An aspartate in a surface loop is the only acidic residue at the site considered here, on a glutathione-specific gamma-glutamylcyclotransferase from Alphaproteobacteria. The binder is a nanobody, numbered sequentially rather than by an antibody scheme. All structures and outcomes below come from computation, and none from measurement.

Target sequence: MSDSPPVPDFDHPPGTDLWVFAYGSLMWNPGFDFVEQREALLRGYHRGFCIYSHQHRGTPERPGAVLGLDRGGSCRGRVYRVAADAVPGVLDYLWQREMAYRVYIPRRLQVRTADGDVSALTFTADPAHPQYCGRLGLDGTAALIRQGVGQSGRNIDYLTSLIDHLAELGIRDRGLGDLAARV

Starting nanobody: QVQLQESGGGLVQAGGSLRLSCATSTHLDDIYAVAWFRQAPGKEREFVAVLKWYGGSTDYANSVKNRFTISRDNAKNTVYLQMNSLKPEDTAVYYCAAIKKYRGNLRESDFANWGQGTQVTVSS

The starting sequence is the first working design. Each variant is built on the working design and compared with it. Mutations always refer to the nanobody.

Consider D29E/Y102N. In CDR1, D29 hydrogen-bonds to target S152. In CDR3, Y102 forms a backbone-to-backbone hydrogen bond with target G31 and rests on target G89 and Y93. Predicted affinity is lowered. No reliable pose emerges, so new contacts cannot be assigned, although asparagine offers much less packing surface than tyrosine.

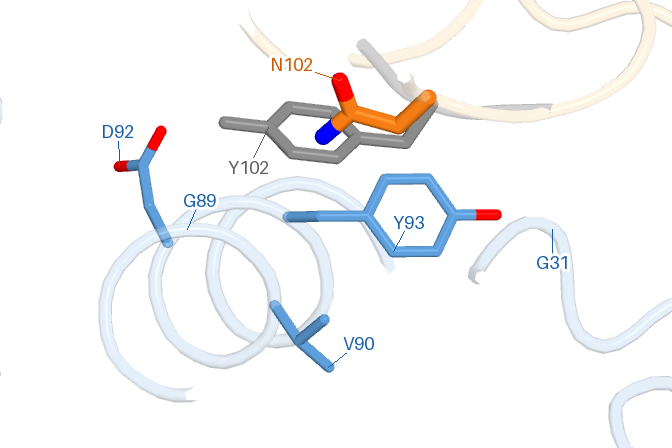
Y102N overlaid on the earlier pose near target G31, G89 and Y93, with the old side chain gray, the new one orange and target residues blue. These views use one predicted model apiece and draw its polar contacts as dashes; the text counts only contacts that most of the models share.

With D29A/D30Q/Y54Q/G55N, the mutations span CDR1 and CDR2. D29 bonds to target S152 and Y54 lies against target Q96 and R97, while D30 and G55 only graze target N29 and Q96, respectively. The binder is predicted to bind less avidly, and its placement is uncertain. Losing a hydrogen-bonding carboxylate or an aromatic ring could each contribute.

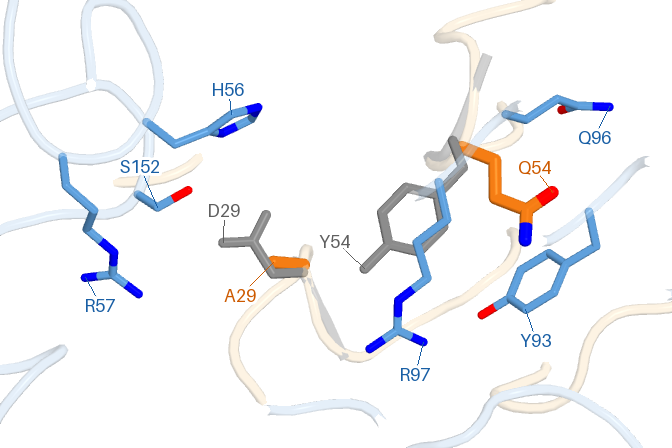
Y54Q and D29A overlaid on the earlier pose near target Q96, R97 and S152.

D29E alone lengthens the acid that bonds to target S152. This binder is predicted to outperform the working design, and replaces it. E29 forms a salt bridge with target R57, probably helped by the extra methylene, and neighbouring D30 gains a backbone hydrogen bond to target N29. The result points to Y102N as the liability in the first variant.

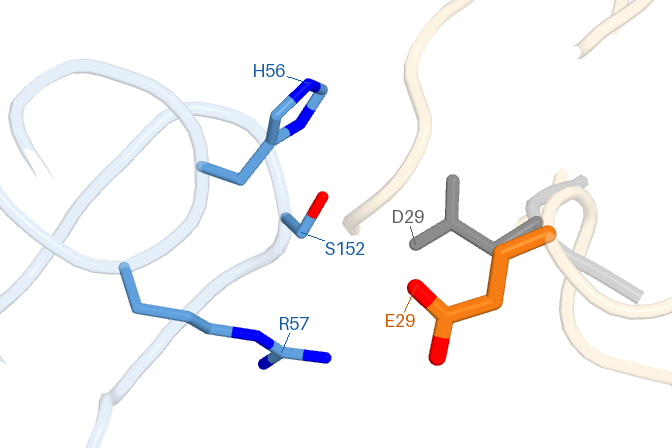
D29E beside target H56, R57 and S152.

W53I/I99V/K101I/R107K alters W53, which leans on target H56, and K101, which packs against target G31 and pairs with target D33. I99 and R107 have no persistent partner. The computed outcome is a probable large impairment, with no dependable pose. Isoleucine at 101 cannot bond to the aspartate, but that is only one possible cause.

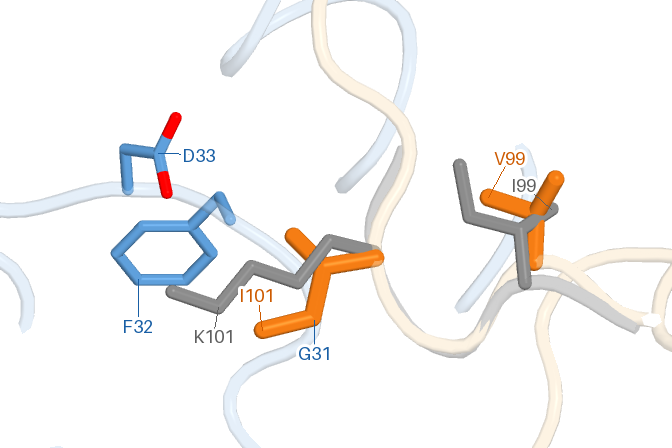
K101I and I99V overlaid on the earlier pose near target G31, F32 and D33.

D30M/W53I/I99V/K101N revisits W53 on target H56, the noncontacting I99, and K101 on target G31 and D33. It also replaces D30, hydrogen-bonded to target N29. Predicted binding improves greatly, and this becomes the working design.

M30 packs against target W28 and N29, while N101 hydrogen-bonds to target D33 and fits against target G31 and F32. Binder E29 and K100 gain hydrogen bonds to target N29. I53 and V99 make no lasting contact, and both the E29 salt bridge and the Y54 contact with target Q96 disappear. Because W53I/I99V also occurs in the preceding variant, the gain plausibly comes from nonpolar packing at 30, a compact amide at 101, or both.

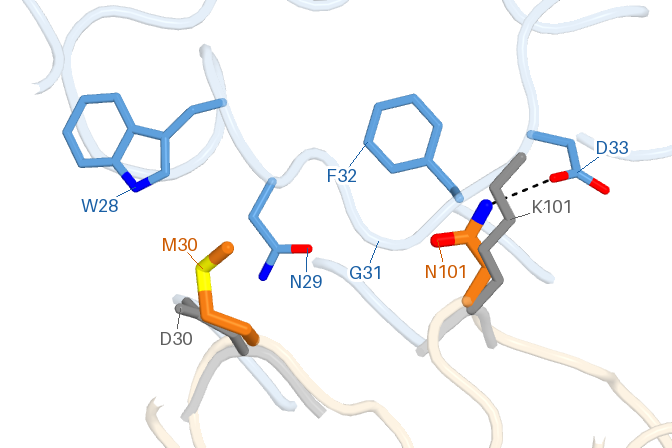
K101N and D30M beside target W28, N29, G31, F32 and D33.

Consider N101H/R103H, in which both original residues engage target D33, by a hydrogen bond and a salt bridge respectively. Computed affinity falls sharply. H101 touches only target G31 and H103 has no stable partner. Binder Y54 also leaves target Y93, and K100 leaves target N29. Histidine is mostly uncharged at neutral pH, and the loss of pairing with the aspartate is a likely cause.

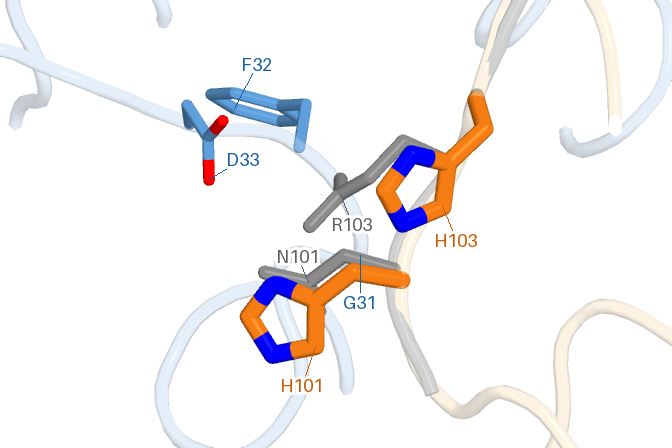
N101H and R103H beside target G31, F32 and D33.

With Y54W/Y102F, two tyrosines change: Y54 on target Y93 and R97, and Y102 on target G31, G89 and Y93. The binder is expected to bind much less avidly. W54 keeps only target R97, whereas F102 retains the tyrosine's contacts. The larger indole may fit poorly, but a cost from the missing hydroxyl at 102 cannot be excluded.

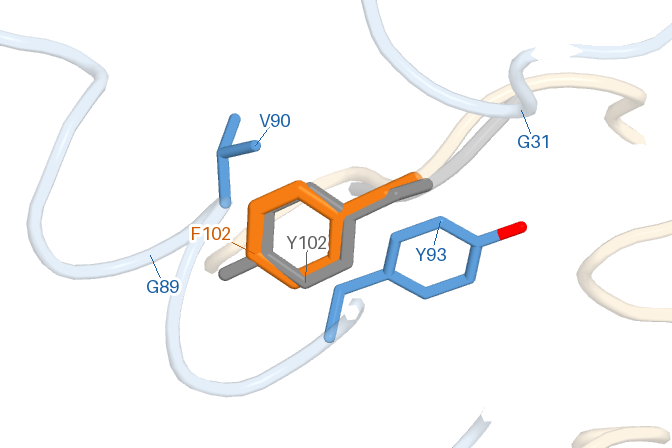
Y102F beside target G31, G89, V90 and Y93.

Y32I/Y54F/N101K/Y102F replaces three tyrosines that all touch target Y93, along with the asparagine bonded to target D33. This binder underperforms the working design by a wide predicted margin and has no trustworthy pose. Disturbing the aromatic cluster may be responsible, though no single mutation can be blamed.

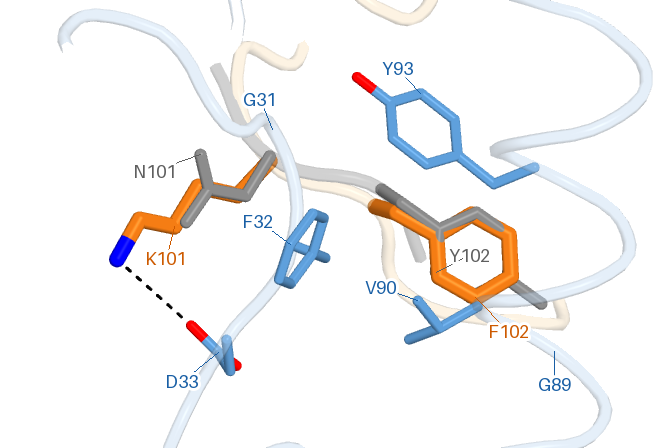
Y102F and N101K near target G31, D33, G89 and Y93.

Y54V/Y102L puts aliphatic residues in place of the rings that meet target Y93 and R97, and target G31, G89 and Y93, respectively. A large impairment is predicted, and the binding mode is unresolved. Hydrophobicity alone seems insufficient at this pair of positions.

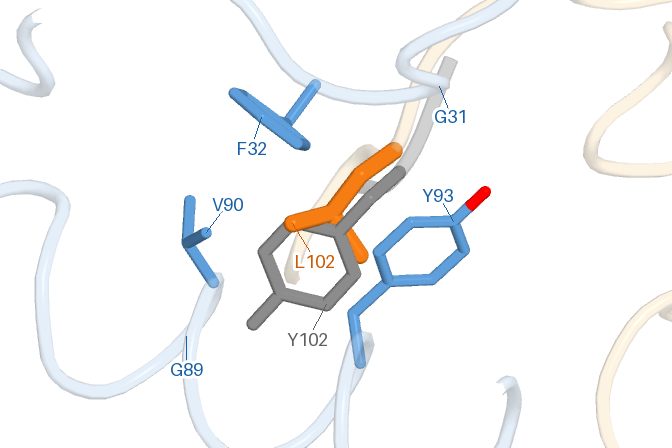
Y102L near target G31, G89, V90 and Y93.

M30Y/G104P changes the methionine lying on target W28 and N29, and a CDR3 glycine with no regular contact. Modelled binding improves, and both mutations enter the working design. Y30 preserves the packing and adds a hydrogen bond to target W28. Binder Y54 regains target Q96 and Y102 reaches target V90, while framework N74 leaves target S152. P104 makes no steady contact but may stiffen the loop, so the credit cannot be divided.

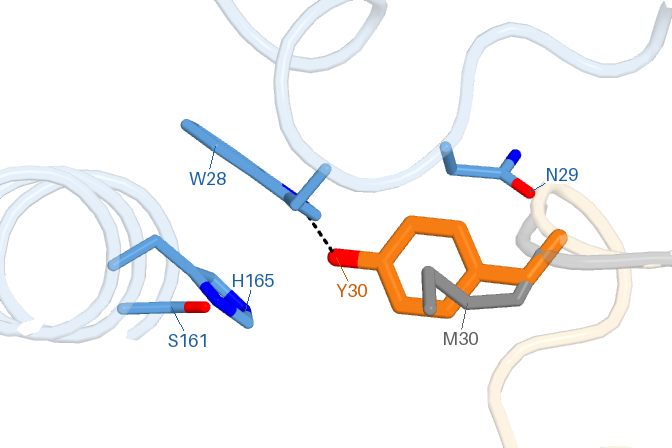
M30Y beside target W28, N29, S161 and H165.

Consider Y54T, which removes the ring spanning target Y93, Q96 and R97. Predicted affinity is lowered. T54 touches the same residues, but binder Y102 loses target V90 as N74 returns to target S152. The contacts explain this only partly; threonine presumably covers the helix less fully.

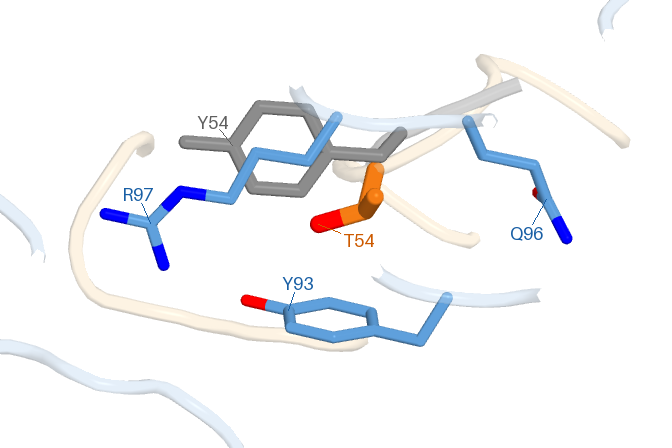
Y54T beside target Y93, Q96 and R97.

With Y30S/Y54G/Y102F/R103Q, the mutated residues are those on target W28 and N29 (Y30), the helix around target Y93 (Y54 and Y102) and target D33 (R103). The binder is expected to bind far less avidly, and no credible pose is found. Two rings, the Y102 hydroxyl and a positive charge vanish together, probably weakening several parts of the interface.

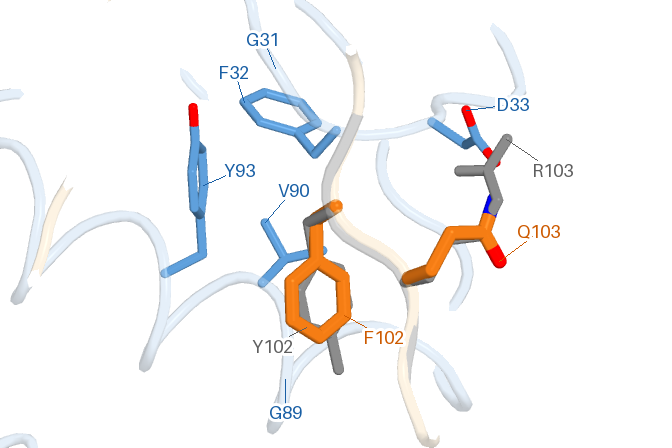
Y102F and R103Q overlaid on the earlier pose near target G31, D33, G89 and Y93.

Y30L changes only the tyrosine that bonds to target W28 and packs against it and target N29. This binder is predicted to underperform the working design. L30 retains target N29 but loses W28 altogether, suggesting that reaching the tryptophan matters more than simply being nonpolar.

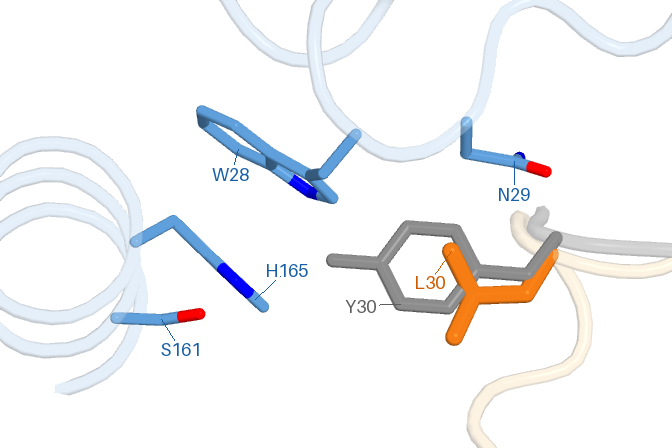
Y30L beside target W28, N29, S161 and H165.

E29D/Y30N/K52R/N101K alters E29, now bonded to target S152, Y30 on target W28 and N29, the noncontacting K52, and N101 on target G31, F32 and D33. The modelled result is a probable impairment. D29 and N30 hydrogen-bond to target N29, R52 reaches target S2 and D3, and K101 forms a salt bridge with target D33. These gains apparently fail to offset lost contact with target W28, F32 and S152. The links from binder K100 to target N29 and from Y102 to target V90 also go.

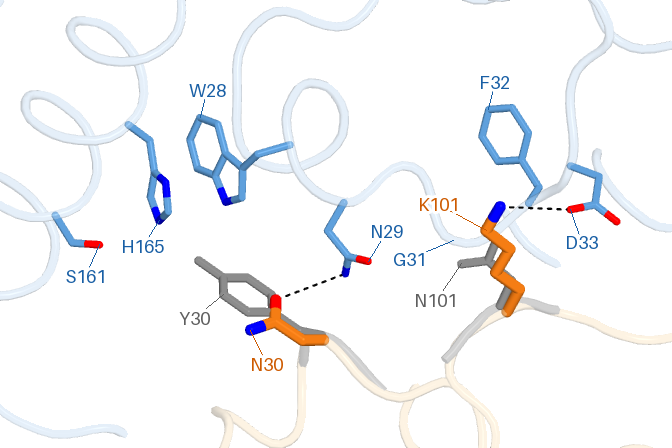
N101K and Y30N beside target W28, N29, G31, F32 and D33.

Y30D/N101I replaces the residues that hydrogen-bond to target W28 and D33, respectively. Computed binding deteriorates. D30 bonds to and packs against target N29 but misses the tryptophan, while I101 keeps the packing on target G31 and F32 without the polar bond. Binder N74 regains target S152, but the same K100 and Y102 contacts are lost. Either missing anchor could account for the decline.

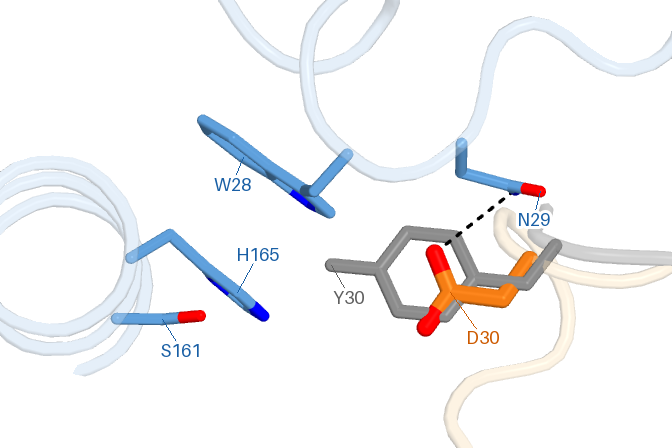
Y30D beside target W28, N29, S161 and H165.

Consider E29D/Y30D/G55R/N101R. E29 bonds to target S152, Y30 covers target W28 and N29, G55 brushes target Q96, and N101 meets target G31, F32 and D33. Predicted affinity is greatly lowered. D29 and R55 make only glancing contacts, D30 holds target N29 alone, and R101 pairs with target D33 but loses F32. The K100 and Y102 contacts are again lost. As with lysine, a salt bridge from 101 does not appear to compensate for the other losses.

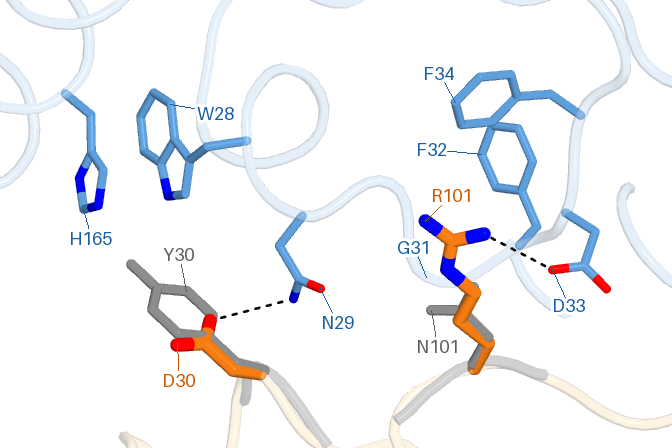
N101R and Y30D beside target W28, N29, G31, F32 and D33.

The best design overall carries D29E/D30Y/W53I/I99V/K101N/G104P. It is predicted to bind far better than the start, with moderate confidence in the modelled interface.

Final nanobody: QVQLQESGGGLVQAGGSLRLSCATSTHLEYIYAVAWFRQAPGKEREFVAVLKIYGGSTDYANSVKNRFTISRDNAKNTVYLQMNSLKPEDTAVYYCAAVKNYRPNLRESDFANWGQGTQVTVSS

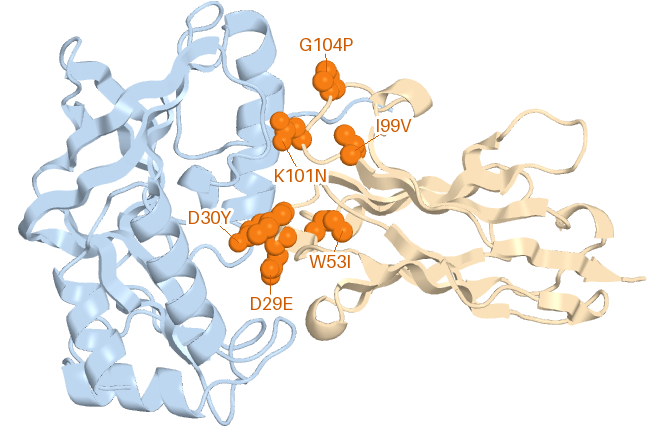
The final complex, with the target pale blue, the binder pale orange and side chains that differ from the start as orange spheres.

The predictions favor a binder that joins the target's W28 to D33 segment with the helix around target Y93. Tyrosine at binder position 30 suits target W28, offering both packing and a hydrogen bond. Target D33 is best served by a compact amide at 101, which also fits against target G31 and F32, together with arginine at 103. Tyrosines at 32, 54 and 102 cover target Y93, with Y102 also bonding through its backbone to target G31. At the margins, glutamate is preferred at 29, K100 bonds to target N29, and framework A75 forms a backbone hydrogen bond with target Q151.

The predictions disfavor residues at 30 that miss the tryptophan, replacing the tyrosines at 54 and 102, and giving up the polar bonds to target D33. They also give no support for trading the amide at 101 for a long basic side chain. Most of these preferences rest on combined mutations, with only D29E, Y54T and Y30L tested singly.